Redesigning a minibinder against LYR motif containing 4

The target was LYR motif containing 4 from Hippocampus: MMAAPSRAQVISLYKMLLRESYNFPSYNYRTYAVRRVRDAFRVNKDVADPNTVERLVLEGRQSLALIQRQVVVGSMFQAQKTAVE

The starting minibinder was: SIPIEEMTPEQREIRKRYLRAMLRFVRAQLALLEAKLAEVKKQLAEGGGGDEGSEEAKSKREDIAELKAFIKQDKEAIELLEKELAKLEKLDQ

Here is the predicted structure of the unmutated complex.
Amino acid sequence: MMAAPSRAQVISLYKMLLRESYNFPSYNYRTYAVRRVRDAFRVNKDVADPNTVERLVLEGRQSLALIQRQVVVGSMFQAQKTAVE
Amino acid sequence: SIPIEEMTPEQREIRKRYLRAMLRFVRAQLALLEAKLAEVKKQLAEGGGGDEGSEEAKSKREDIAELKAFIKQDKEAIELLEKELAKLEKLDQ
């Protein structure tokens, strides 16, 4: 069982997830991703409970993975549309 | 774009495999999006009426709008992929 993350580690992880969110290629993907990361940490930013912090991190990562898969769908749709035209 | 009638049988088979793999990927993503949409709608309803102006409720409504747009995108992608797959399958029947 791993030790609880420090406040500095939580802040660092938040900043990393925000950076990833801002790198998405379209406005809708970026705004959704940024909002998901901010809301997860804003609502619980002062929480010190390690189980809650771990859950928030997991939820943030799952949200980014969802959007990354949606980026793939968008790329496939554009490629398919070009191939058929 | 290349007319499907000009593809060799091997090219058509490779294309069909690709389309099927893409459909599996997009259908799985669509299911995840629909589950997330349902979850957010439930959270908004459980947050209680009368708090429509809260930052949390506003954020959830924005999520719902964006998830619906992603779902629409996925459904359009599936329709386009299914249309080409059906054409290829009919050609090879």

All structures and binding effects described here were computed, not measured.

The first design changed R to L at position 15, F to D at 25 and A to Q at 28, and was predicted to fall far short of the baseline, the starting sequence. It found no reliable binding pose. In the binder's first helix, R15 had hydrogen-bonded to target Q80 and F25 had rested against target R69, V72 and V73, while A28 had no steady contact. Leucine cannot make that bond and aspartate suits a greasy patch poorly, so either could have contributed.

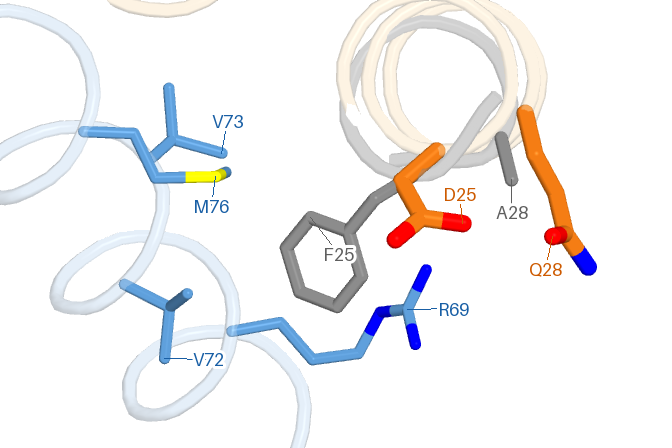
F to D at 25 and A to Q at 28, laid onto the earlier pose near target R69, V72, V73 and M76, with old side chains gray, new ones orange and target residues blue. Only one of the repeated predictions is pictured each time, with dashes for its possible hydrogen bonds; a bond that most other predictions lack is treated as absent in the text.

With R to K at position 15 and L to A at 67, predicted affinity came out far behind the baseline, again without a dependable pose. Lysine keeps the charge but may not reproduce the bond to target Q80. In the second helix, alanine removed most of a side chain that had leaned on target Y32.

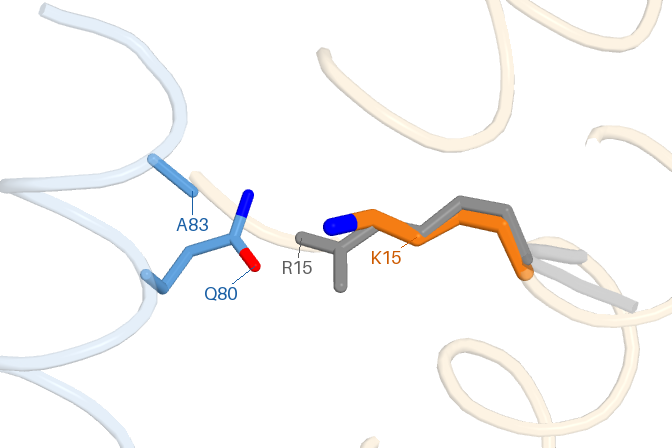
R to K at 15, laid onto the earlier pose near target Q80 and A83.

Following E to W at position 66 and A to S at 69, the binder was expected to bind about as strongly as before. Binder E66 had lain against target Y32 and formed a salt bridge with R35. Tryptophan gave up the bridge and spread over target N28, Y29 and Y32, apparently an even trade. Serine, like the alanine before it, made no lasting contact.

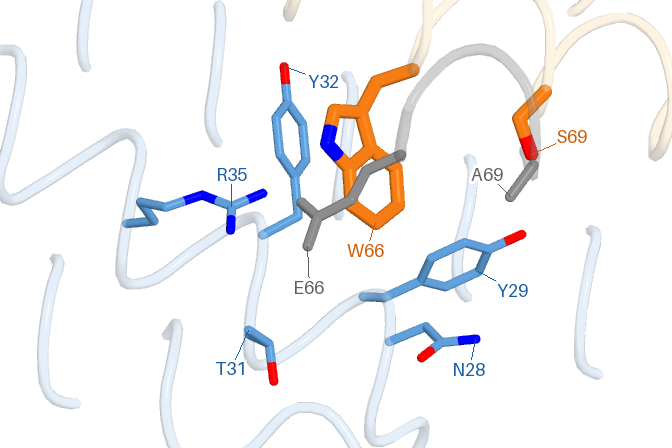
E to W at 66 and A to S at 69, with target N28, Y29, T31, Y32 and R35.

It seemed that D to E at position 63 and L to Y at 80 left predicted affinity about where it was. The longer acid kept the salt bridge to target R36, lost the one to R35 and hydrogen-bonded to Y32. Tyrosine stayed against target F77 and Q80, exchanged K81 for V84 and bonded to the Q80 backbone, while binder E84 lost its own bond to that glutamine.

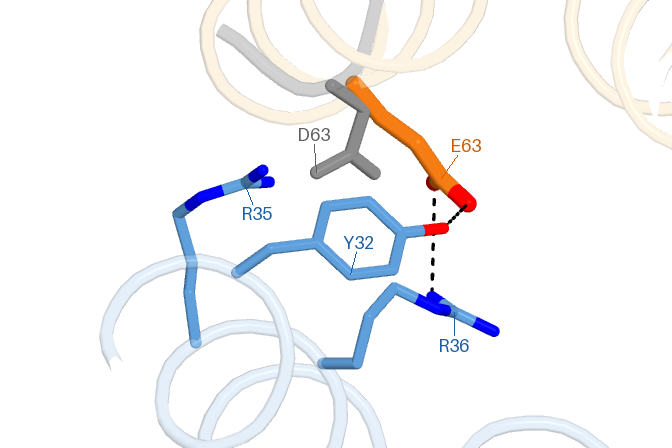
D to E at 63, with target Y32, R35 and R36.

Taken together, D to F at position 63, E to W at 66 and A to E at 69 gave a binder modelled to hold about as tightly as the baseline. Phenylalanine lay against target R36, but the salt bridges from binder positions 62, 63 and 66 were gone. Tryptophan contacted target Y32, A33, R36 and I67, and the new glutamate only grazed Y29. Added nonpolar contact may have offset the lost charge pairs.

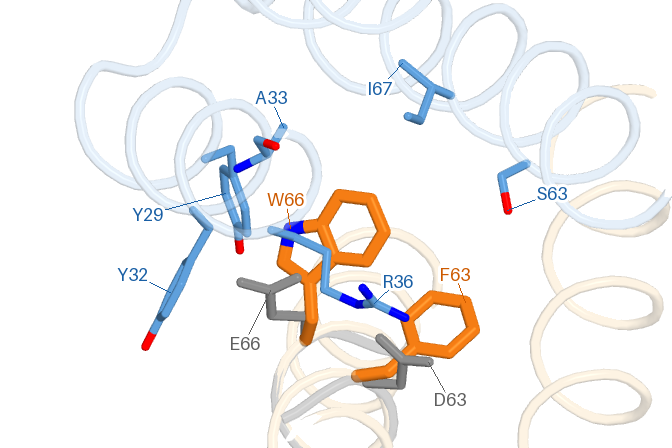
E to W at 66 and D to F at 63, with the old binder laid onto the new pose, near target Y29, Y32, A33, R36, S63 and I67.

Assessed alone, D to F at position 63 was predicted to underperform the baseline. The ring again met target R36, but could not replace the aspartate's salt bridges to R35 and R36, and binder E62 ended up near the like charge of target D39. This suggested that the acid was useful, and that the other two changes in the previous design had together covered its loss.

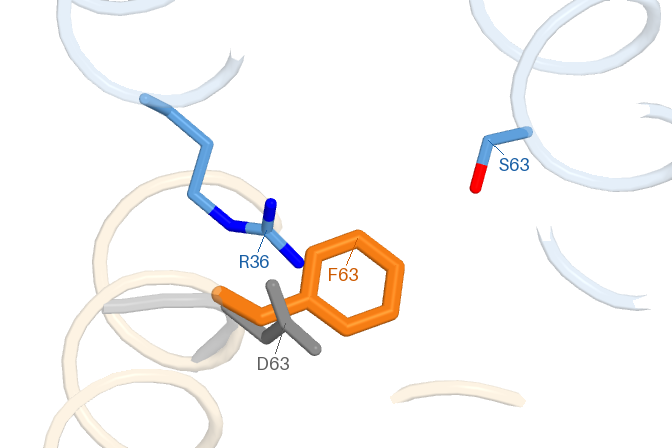
D to F at 63, with the old binder laid onto the new pose, near target R36 and S63.

For L to F at position 19, F to E at 25 and E to D at 76, computed affinity came out far behind. Binder F19 made fuller contact with target Q80 than leucine had, but R15 lost its bond there, and the shortened acid at 76 hardly reached target F77. Glutamate at 25 abandoned target R69, V72 and V73, making the loss of that ring a likely contributor.

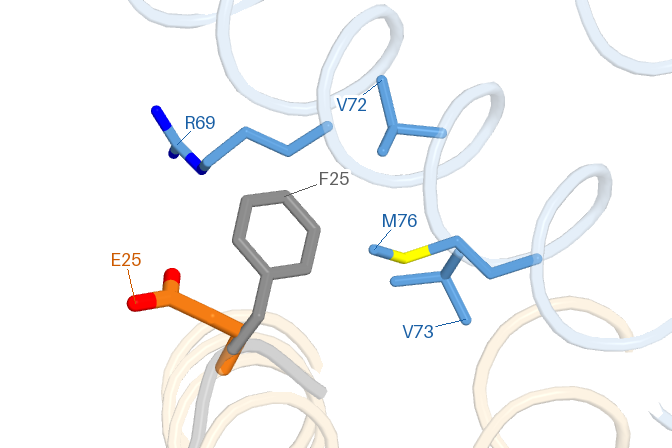
F to E at 25, with target R69, V72, V73 and M76.

Following F to Q at position 25 and E to R at 62, predicted binding was much weaker, and no pose could be trusted. Even a neutral polar side chain is a poor match for the target valines beside position 25. However, arginine at 62 also put a positive charge where a salt bridge to target R35 had been, so the cause remained ambiguous.

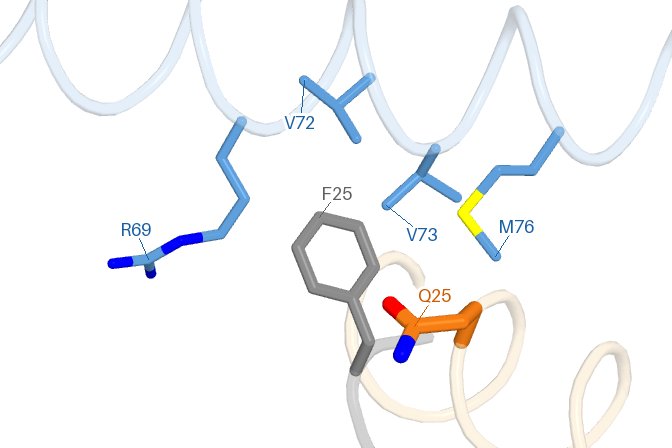
F to Q at 25, with target R69, V72, V73 and M76.

Changing I to F at position 2, D to E at 63 and D to K at 74 appeared to leave predicted affinity far lower, with no settled pose. Position 2 lay in a loop without steady target contact, and glutamate at 63 had been tolerated earlier. Suspicion therefore fell mainly on the long, positive lysine replacing an aspartate that had hydrogen-bonded to target Q70.

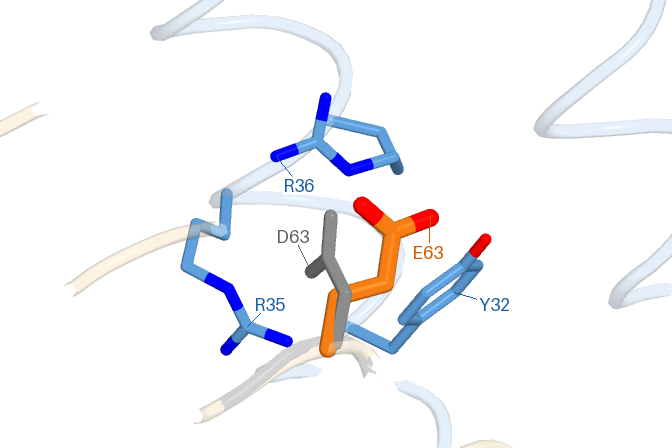
D to E at 63, laid onto the earlier pose near target Y32, R35 and R36.

The design with K to I at position 36, D to W at 63 and A to S at 77 was expected to bind far less tightly, and its placement was uncertain. Binder K36 had only brushed target Y32 and L66. Tryptophan removed the acid facing target R35 and R36, and serine put a hydroxyl where alanine had met target F77, both plausible costs.

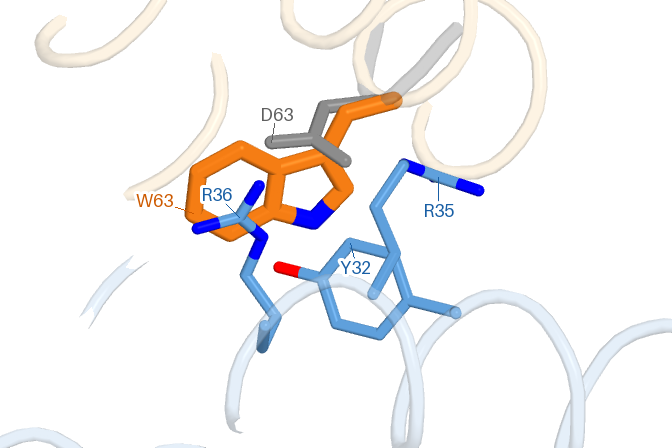
D to W at 63, laid onto the earlier pose near target Y32, R35 and R36.

Assessed together, Q to T at position 29, L to Q at 32 and A to L at 77 were predicted to outperform the baseline. Threonine kept the hydrogen bond to target R69 and the contact with V73, while giving up bonds to Q70 and the L66 backbone. Glutamine at 32 settled against target L66, which leucine had only skimmed. Leucine at 77 reached beyond target F77 to M76 and Q80, perhaps filling space that alanine had left empty. No change could be credited separately, and all three entered the new baseline.

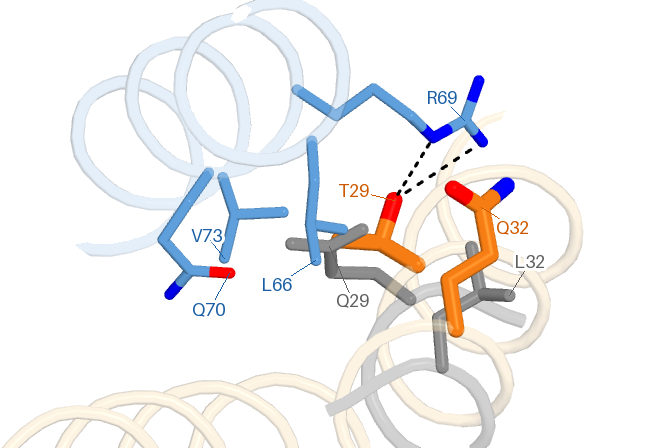
Q to T at 29 and L to Q at 32, with target L66, R69, Q70 and V73.

When E to W at position 66 and A to S at 69 were tried on this baseline, predicted affinity came out ahead. Here binder E66 lay against target Y32 without a salt bridge, so there was probably less to lose than before. Tryptophan covered target Y29, Y32 and A33, and serine now hydrogen-bonded to Y29. The same pair had been neutral earlier, so its value seemed to depend on the surrounding interface. Both changes were carried forward.

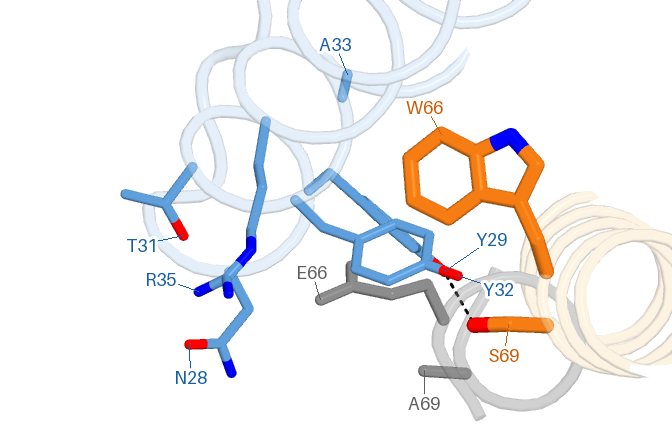
E to W at 66 and A to S at 69, with target N28, Y29, T31, Y32, A33 and R35.

Following S to D at position 59, D to I at 63 and F to Q at 70, the binder was computed to bind much more weakly. The pose shifted, and none of the new residues kept a steady contact. Binder S59 and D63 had both engaged target R36, and F70 had nestled among target F24, Y29, L66 and Q70. Removing polar links and an aromatic anchor at once probably dislodged the second helix.

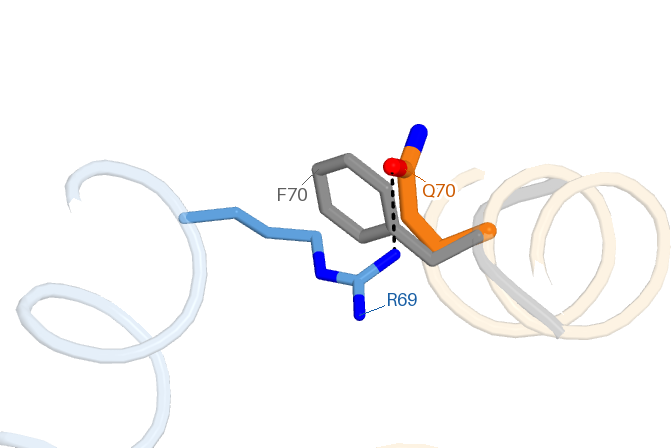
F to Q at binder position 70, with the old binder laid onto the new pose, near target R69.

On its own, R to T at position 15 seemed to leave predicted affinity far lower. Threonine made no steady contact and was presumably too short for the arginine's hydrogen bond to target Q80. Contacts also rearranged further along the first helix. This isolated change showed that the arginine mattered in the model, and it may partly explain the first two designs.

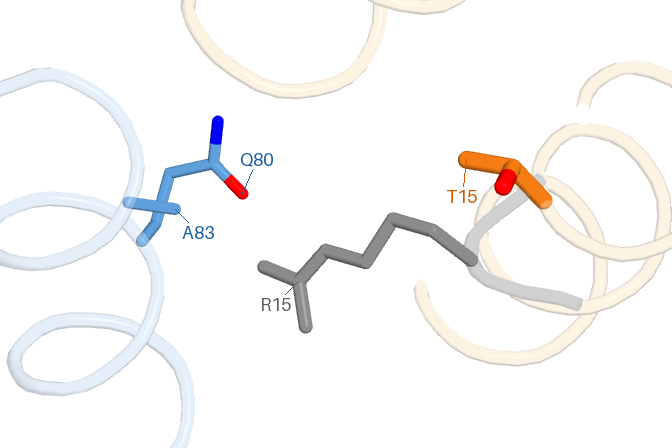
R to T at 15, with target Q80 and A83.

The variant with F to H at position 25 and K to E at 36 was modelled to bind less tightly than the baseline. Histidine preserved the ring's contacts with target R69, V72 and M76 and added backbone hydrogen bonding with R69, while glutamate sat closer against target L66. The contacts did not readily explain the decline, though placing more polar groups against nonpolar surface may have carried a cost.

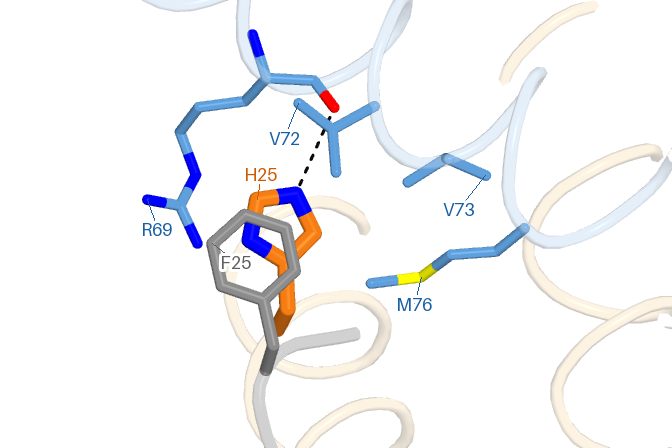
F to H at 25, with target R69, V72, V73 and M76.

Assessed as a set, S to A at position 69, E to L at 76 and L to I at 80 were predicted to trail the baseline. Alanine lost the hydrogen bonds to target Y29. Leucine at 76 met target F77, as glutamate already had, and isoleucine at 80 drew back from target F77 and Q80. Greater hydrophobicity seemingly did not make up for a looser fit.

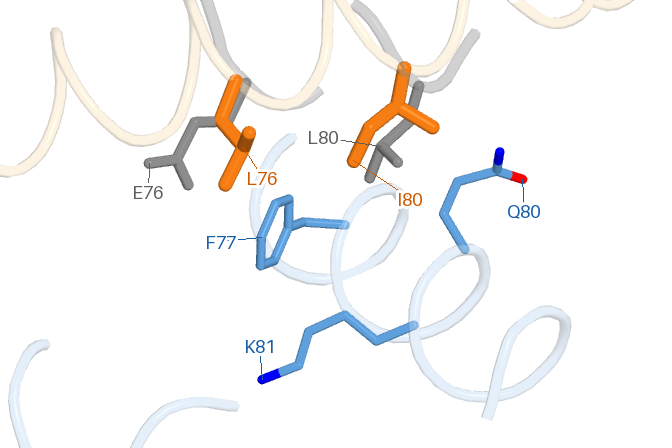
L to I at 80 and E to L at 76, with target F77, Q80 and K81.

With D to S at position 74, predicted affinity came out ahead of the baseline, and the change was kept. Aspartate had hydrogen-bonded to target Q70 and pressed against V73, whereas serine only brushed V73. Meanwhile binder F25 regained contact with target V73, and both F25 and T29 hydrogen-bonded to target R69, the former through its backbone. Removing a charge beside the valine may have let the first helix seat better, which would also fit the poor showing of the design with lysine here.

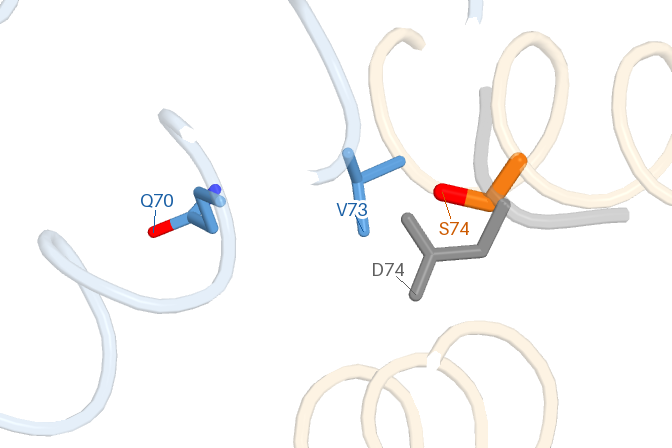
D to S at 74, with target Q70 and V73.

This last design was the best overall, with a confidently modelled interface and predicted binding far better than at the start. It carried T29, Q32, W66, S69, S74 and L77.

Its sequence was: SIPIEEMTPEQREIRKRYLRAMLRFVRATLAQLEAKLAEVKKQLAEGGGGDEGSEEAKSKREDIAWLKSFIKQSKELIELLEKELAKLEKLDQ

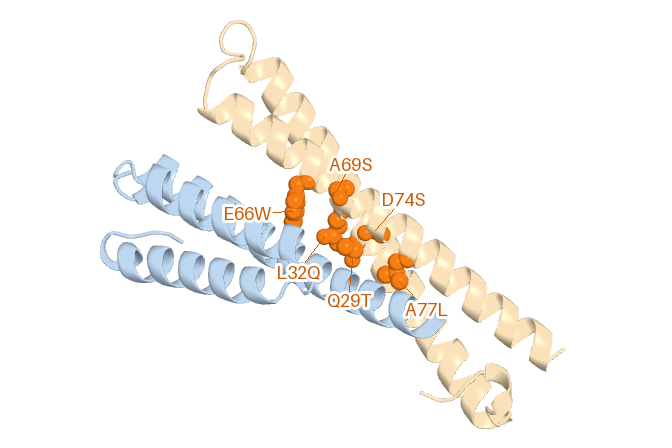
The final complex, with the target pale blue, the binder pale orange and side chains that differ from the start as orange spheres.

The predictions favored a binder that covered the target's helices with well-fitted nonpolar side chains: F25 against target R69, V72, V73 and M76, W66 and F70 against target F24 and Y29, and L77 and L80 along the target stretch from M76 to K81. Around these, they favored acids at binder positions 62 and 63 facing target R35 and R36, serine at 69 for target Y29, threonine at 29 for target R69, and a small neutral residue at 74. Much of this evidence came from combined changes. The single changes supported S74, an acid at 63 and arginine at 15, although that arginine's bond to target Q80 was not among the final contacts. The predictions argued against shortening R15, putting polar residues at 25 or 70, trimming L67, placing a positive charge at 62 or 74, and giving up the acid at 63 without compensation.